# Nanobody changes at a nucleoside deaminase surface

The starting design was a nanobody modelled against a nucleoside deaminase from Gammaproteobacteria, with all three CDR loops resting on a patch of strands and neighbouring loops. Structures and outcomes alike were computed, and none was confirmed by experiment.

Target (possibly one domain of the protein): PARRPFGAVLVRNDEIVAESVNTFHLSGDPTAHAELNAVRDLAARLGSAVLRECVIYASGQPCPMCLSALYLTGVREVFFANSN

Starting nanobody: QVQLVESGGGLVQAGGSLRLSCAASRSTFVIITMGWYRQAPGKQRELVADIFGLSTTDYADSVKGRFTIARDNAKNTAYLQMNSLKPEDTAVYYCNAEIARRGFEELWGQGTQVTVSS

Modelled complex:
């Protein structure tokens, strides 16, 4: 059965401002989760303060590492889908 | 109220093409995911293709290489280009969207029939 890569989007002011997927299979980095990748991407492009204005939407429940990163960076809310 | 408006279905010969469209009727919020599921008689509804965010696509194995999903964010519309159609692609195709209203809110279209004759 088909399934999508694990993904995450950061939304600010009703716009998607960053998105990413899990990239462990490309880089060999086991921490390259979608949520962390998206946070790092946005921080690099627009500065980390912008994250405090963002809500993140993930395709599944974030792991403890990703939740800690979201807390540390001040992302306002975390939502996730229960994908099959 | 946000509604999904589907179009593009119909009858086509095997080997042919169709393009499905799904437009959100009103967009004061962010559409996180758009895509299509299909259901043939006597079968469970299955994912055909979707796009998460602006660019992250997923396809059922049975349609990879033949179907392409794309999103026009300015029009809040997704398109499913269906090429090299086979009789087994015959089904009702349902547009699905997840929107950022109060967390994830899921919307479904009413479905469009696609019939592929041999």
């Amino acid at each position: 059965p088909a399934r999508r890569p694990f993904g995450a989007v950061l939304v600010r002011n009703d716009e998607i401002v960053a998105e990413s997927v899990n990239t462990f299979h490309l880089s060999g980095d086991p921490t390259a989760h979608a949520e962390l990748n998206a946070v790092r991407d946005l921080a690099a492009r627009l500065g980390s303060a912008v994250l405090r204005e963002c809500v993140i939407y993930a395709s599944g429940q974030p792991c403890p590492m990703c939740l800690s990163a979201l807390y540390l960076t001040g992302v306002r809310e975390v939502f996730f889908a229960n994908s099959n | 109220q946000v509604q999904l408006v589907e179009s593009g279905g119909g009858l086509v010969q095997a080997g042919g093409s169709l393009r499905l469209s799904c437009a959100a009727s009103r967009s004061t919020f962010v559409i996180i995911t758009m895509g299509w599921y299909r259901q043939a008689p006597g079968k469970q509804r299955e994912l055909v293709a979707d796009i998460f965010g602006l660019s992250t696509t997923d396809y059922a194995d049975s349609v990879k290489g033949r179907f392409t999903i794309a999103r026009d964010n300015a029009k809040n519309t997704a398109y499913l280009q269906m090429n090299s159609l086979k009789p087994e692609d015959t089904a009702v195709y349902y547009c699905n969207a997840e929107i950022a209203r109060r967390g994830f809110e899921e919307l479904w279209g009413q479905g469009t029939q696609v019939t592929v004759s041999s």

Numbering is sequential along each chain, without an antibody scheme. Residues belong to the nanobody unless marked as the target's.

In CDR1, V30 lay against target V11, D14 and I16, and I32 against target V9 and Y57. In CDR2, F52 covered target G7, A8, V9, A58 and S59, while L54 and S55 hydrogen-bonded to target E19. In CDR3, E98 formed a salt bridge with target R4, and F104 met target Y57, F79, F80 and A81. Each step was compared with the parent, the best design up to then.

## Step 1: F52V/G103D/F104A

F52V/G103D/F104A came out behind in the prediction, with no reliable pose. Losing two broadly packed aromatic rings probably removed too much nonpolar surface, although the new charge at 103 may have contributed.

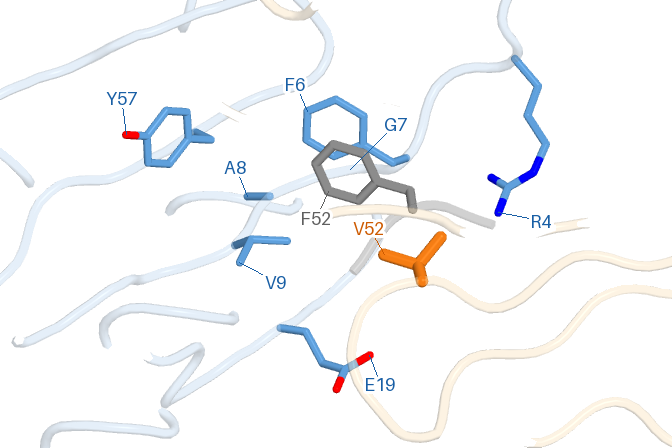
F52V near target V9 and Y57, with the old side chain gray, the new one orange and target residues blue. In every panel, a dashed line is a polar contact in that particular model; a bond that most other predictions lack is treated as absent in the text.

## Step 2: T57I/F104L

T57I/F104L came out ahead and became the parent. L104 kept target Y57 and A81 while giving up F79 and F80, and I57 in CDR2 only grazed target R4. T56 gained packing on that arginine, and E98 lost its salt bridge to it. These contacts do not readily explain the gain.

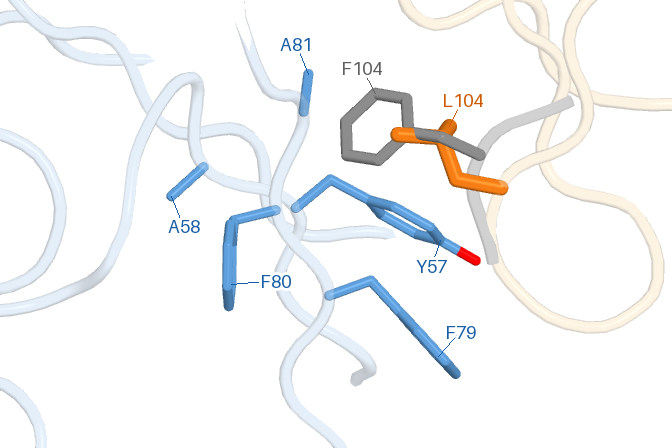
F104L beside target Y57, F79, F80 and A81.

## Step 3: F52V/E98H/G103D

F52V/E98H/G103D finished about level with the parent, which was retained. The pose shifted: V52 left the phenylalanine's former site for target F6, which H98, I32 and T33 also reached, and D103 packed on target F79. Enclosing this loop aromatic may have offset the lost packing.

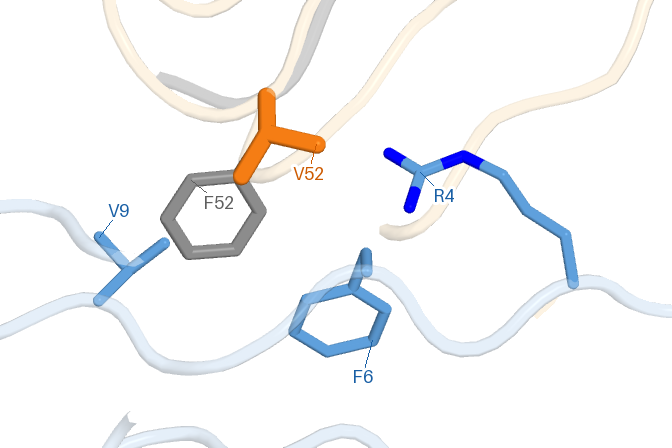
F52V near target R4, F6 and V9, with the old binder laid onto the new pose.

## Step 4: F52V/L104A

With F52V/L104A, the design fell far behind and could not be placed confidently. Both hydrophobic side chains shrank, this time without H98, which in step 3 had helped cover target F6. Valine at 52 may need such support.

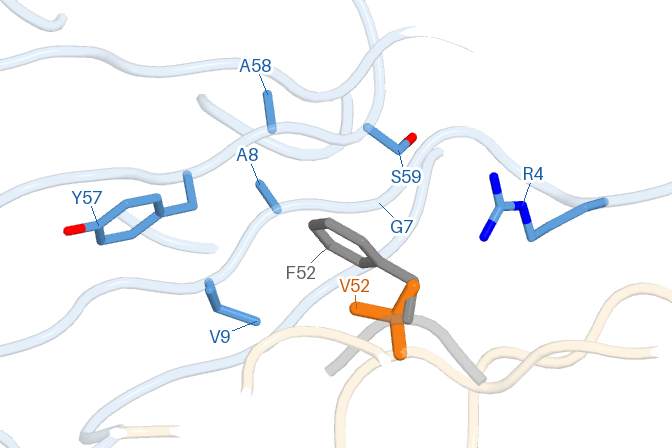
F52V near target A8, V9 and Y57, with the variant laid onto the parent's pose.

## Step 5: I32L/F52V/E98H

The prediction put I32L/F52V/E98H ahead, and all three changes were carried forward. In a shifted pose, L32 touched target V9 as well as Y57, and V52 met target F6 and E19. H98, T33 and L104 also gathered around target F6, while framework L47 reached target R4.

Histidine offers a flat ring that can suit an aromatic neighbour better than glutamate does. Step 3 shared F52V/E98H, so the advantage over it lay in having L32, keeping G103, or both.

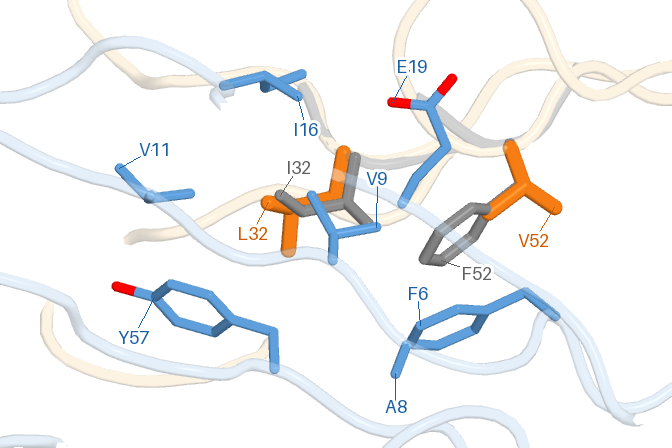
F52V and I32L near target F6, V9 and Y57, with the old binder laid onto the new pose.

## Step 6: V52Y/H98V

V52Y/H98V came out far behind, without a dependable pose. Both original residues had touched target F6. Tyrosine may have crowded that arrangement, while valine may have lacked the histidine's reach.

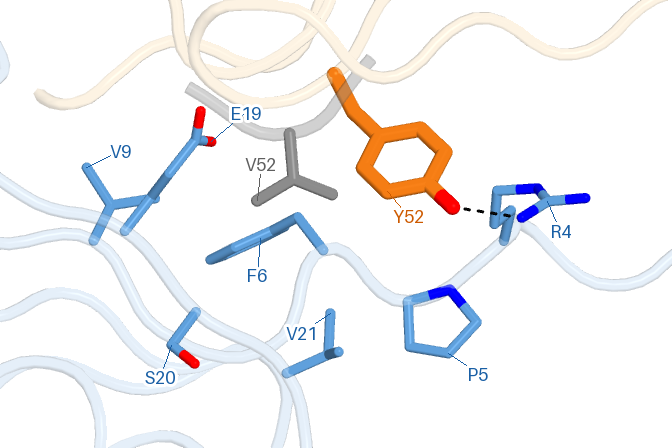
V52Y near target F6, E19 and V21.

## Step 7: L32P/G103R

L32P/G103R also trailed by a wide margin, and its placement was uncertain. Proline could have distorted CDR1 where leucine met target V9 and Y57. Arginine added bulk and positive charge where glycine had skimmed target Y57 and F79.

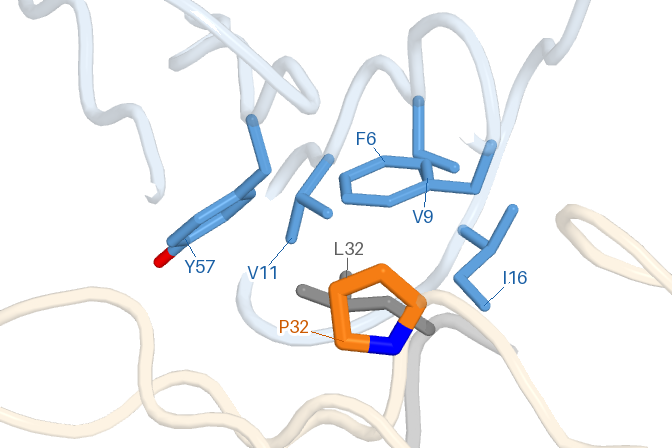
L32P beside target V9 and Y57.

## Step 8: G53K/A100P/L104G

G53K/A100P/L104G left the design far behind, with no convincing complex. Lysine may not have fitted the space G53 occupied near target V9, I16 and E19. In CDR3, proline and glycine altered backbone flexibility at two positions that had packed on target Y57.

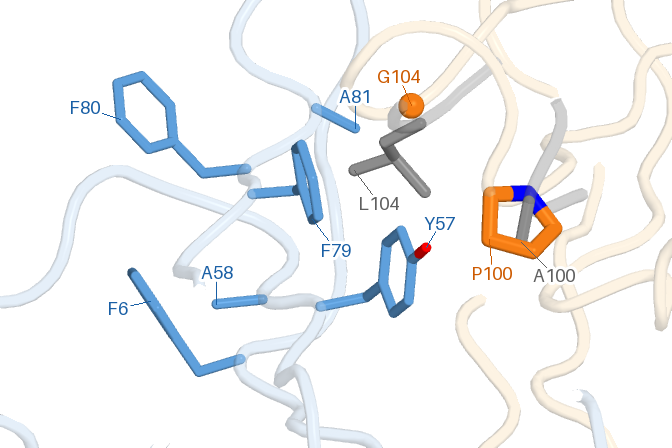
L104G and A100P near target F6, Y57 and A81.

## Step 9: T33Y/L54I/G103N

T33Y/L54I/G103N came out behind. Y33 added target P5 to its F6 contact, and N103 only brushed target F79. I54 still touched target I16 but lost the backbone hydrogen bond to target E19, while V30 lost target V11 and L47 lost target R4. These losses plausibly outweighed the added packing.

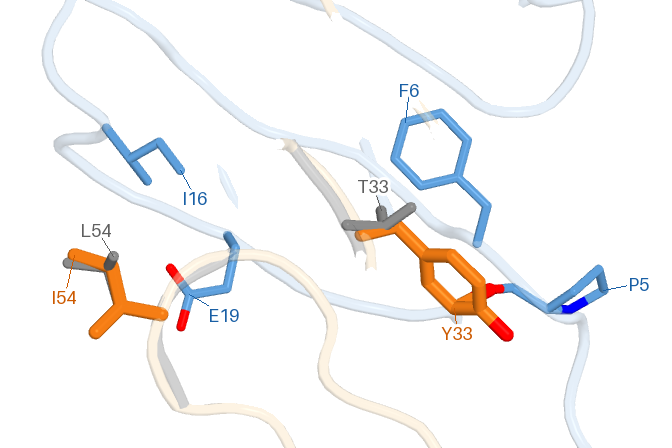
L54I and T33Y with target P5, F6, I16 and E19.

## Step 10: L32F/L54Y

The prediction placed L32F/L54Y far behind and gave no trustworthy pose. The leucines had fitted against target V9, Y57 and I16, where larger, rigid rings may have been hard to accommodate.

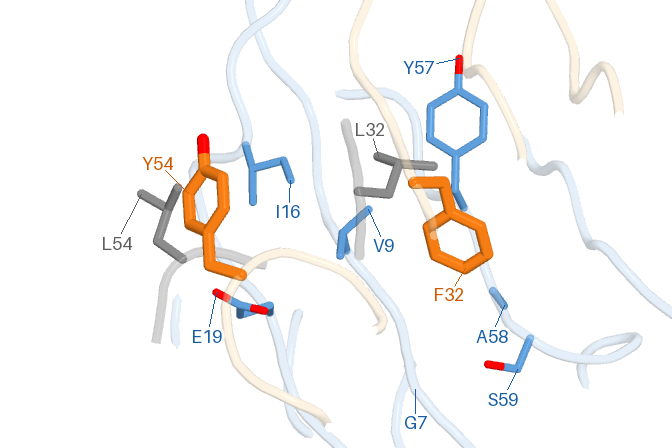
L32F and L54Y near target V9, I16 and Y57.

## Step 11: L32R/T56N/L104D

L32R/T56N/L104D fell well short of the parent, its pose unresolved. Charges replaced two leucines that had flanked target Y57, and burying them would probably be costly. Asparagine also removed the threonine methyl group from a position touching target V21.

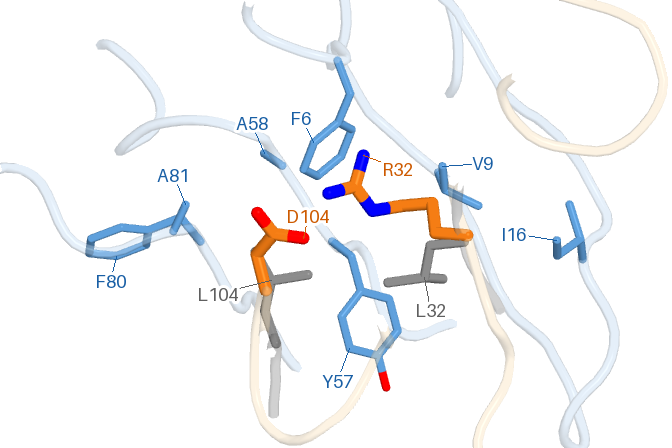
L32R and L104D near target F6, V9 and Y57, with the variant laid onto the parent's pose.

## Step 12: D58E/L104I

D58E/L104I came out roughly even and was not adopted. E58 in CDR2 preserved the aspartate's salt bridge with target R4. I104 kept the leucine's contacts and added target F79, while T56 gained target E19. Both changes conserved the chemistry, consistent with the similar outcome.

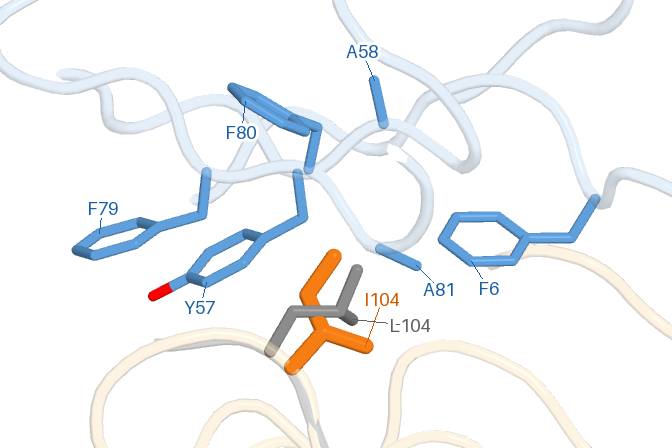
L104I beside target F6, Y57 and F79.

## Step 13: L32Y/G103Y/E106R

With L32Y/G103Y/E106R, the design dropped far behind and lacked a credible pose. E106 in CDR3 had formed a salt bridge with target R3, which arginine would be expected to repel. The two tyrosines may also have crowded target Y57.

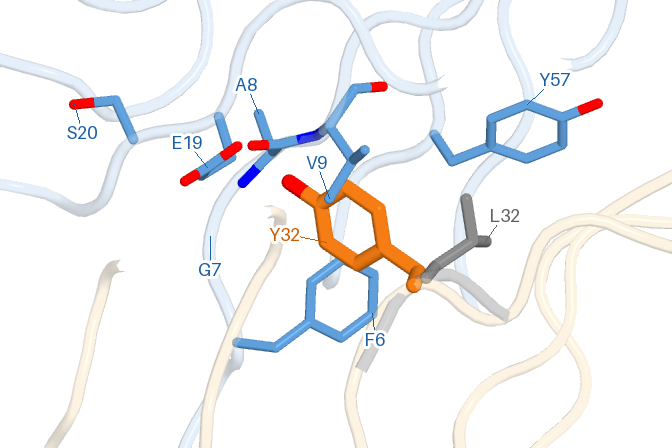
L32Y near target V9 and Y57, with the variant laid onto the parent's pose.

## Step 14: V30A/L32I/H98E

V30A/L32I/H98E came out far behind. A30 kept target V11 but lost D14 and I16, and I32 added target F6. E98 exchanged packing on target F6 for a salt bridge with target R3. CDR2 also loosened, losing the V52 contact and S55 backbone hydrogen bond with target E19, and the L54 contact with target I16. The new charge pair apparently could not compensate.

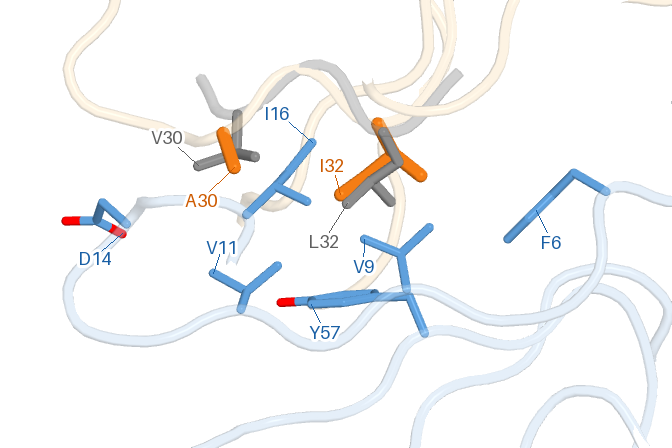
L32I and V30A near target V9, V11, I16 and Y57.

## Step 15: G53A/L104I

G53A/L104I ended far behind the parent. A53 pressed on target I16 and E19, which glycine had only skirted, and I104 gained target F79, but both I104 and H98 lost target F6. Because L104I was tolerated alongside D58E, the added methyl at 53 is the likelier cause, perhaps by displacing the nanobody.

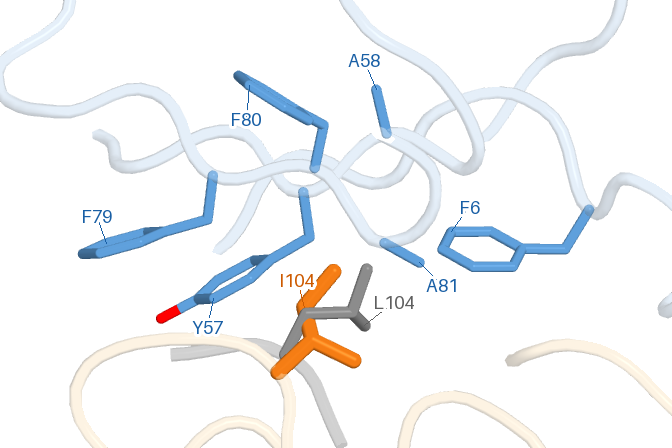
L104I with target F6, Y57, F79 and F80.

## Step 16: I31M/G103R/E106K

For I31M/G103R/E106K, the prediction was far behind and the pose undetermined. I31 in CDR1 had made little contact with target I16. Lysine at 106 removed the acidic partner of target R3, and R103 added more positive charge, so repulsion is a plausible explanation.

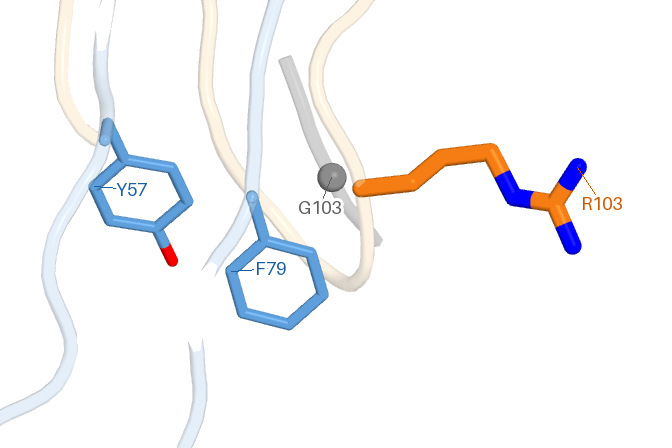
G103R beside target Y57 and F79.

## Step 17: L32M/L54F/L104M

L32M/L54F/L104M came out far behind, with no settled placement. All three positions stayed hydrophobic, suggesting that shape mattered too. Flexible methionines may have fitted less well around target Y57, or phenylalanine may have crowded target I16.

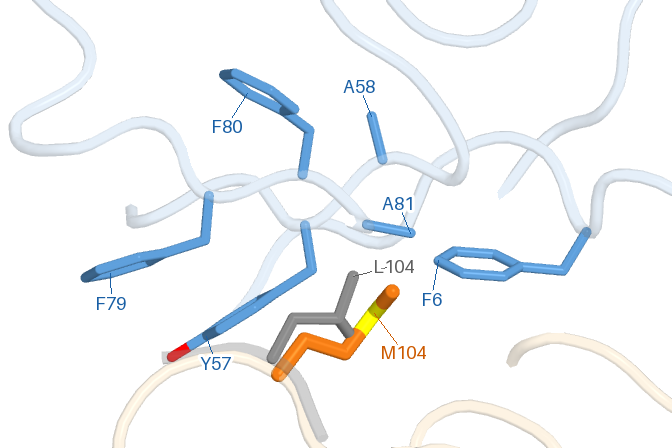
L104M near target F6, Y57 and A81, with the variant laid onto the parent's pose.

## Step 18: D58G/G103D/L104A

D58G/G103D/L104A came out ahead in the prediction and was kept. G58 gave up the salt bridge with target R4, and D103 lay loosely near target Y57, F79, F80 and N82. A104 lost target F80 but retained F6, Y57 and A81, while V52 gained target V21.

Alanine at 104 had accompanied losses in steps 1 and 4, so its acceptability may depend on L32 and H98 being present. The contacts alone do not account for the gain, and no single change can be credited.

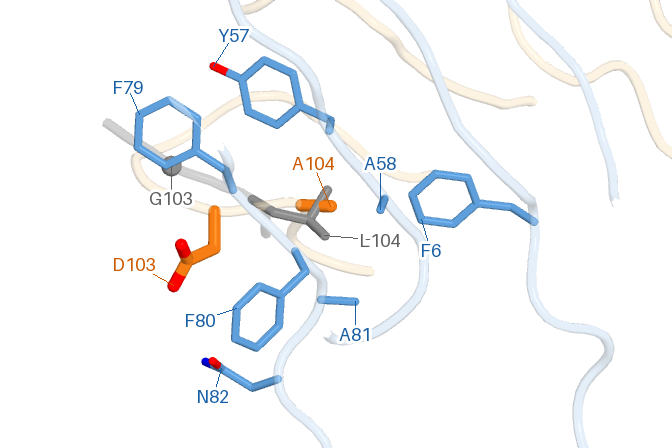
L104A and G103D near target F6, Y57, F79 and N82.

## The resulting design

The step 18 design was the best overall, carrying I32L/F52V/T57I/D58G/E98H/G103D/F104A. It came out far ahead of the start, with a moderately confident predicted interface.

Final nanobody: QVQLVESGGGLVQAGGSLRLSCAASRSTFVILTMGWYRQAPGKQRELVADIVGLSTIGYADSVKGRFTIARDNAKNTAYLQMNSLKPEDTAVYYCNAHIARRDAEELWGQGTQVTVSS

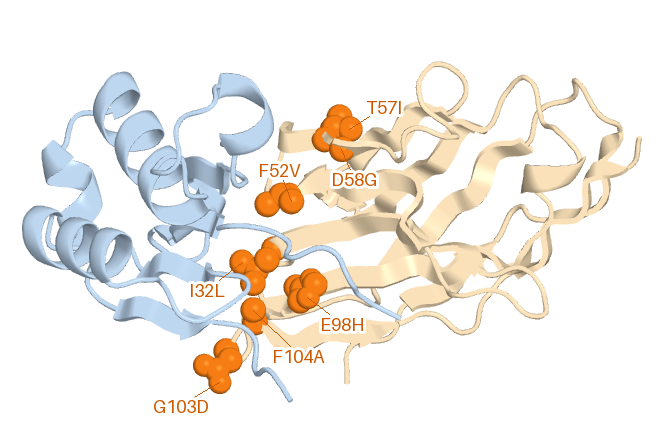
The final complex, with the target pale blue, the nanobody pale orange and side chains that differ from the start as orange spheres.

## What the predictions favor for this target

The predictions favored modestly sized side chains around two target aromatics. T33, V52, H98 and A104 enclosed target F6, while L32, A100 and A104 met target Y57. Along the strands, they favored aliphatic residues: V30 on target V11 and I16, L32 on target V9, and L54 on target I16. Target E19 supplied the polar anchor, bonding to the backbone at 54 and 55 and to the small hydroxyl-bearing S55 and T56. Position 53 was best left as glycine.

Combinations to avoid included those with aromatics at 32 or 54, proline at 32 or 100, charge at 32 or 104, or basic residues at 103 or 106. Salt bridges to target R4 proved dispensable. Since every step combined changes, these preferences are inferences, and small residues at 52 and 104 were favored only with the surrounding packing in place.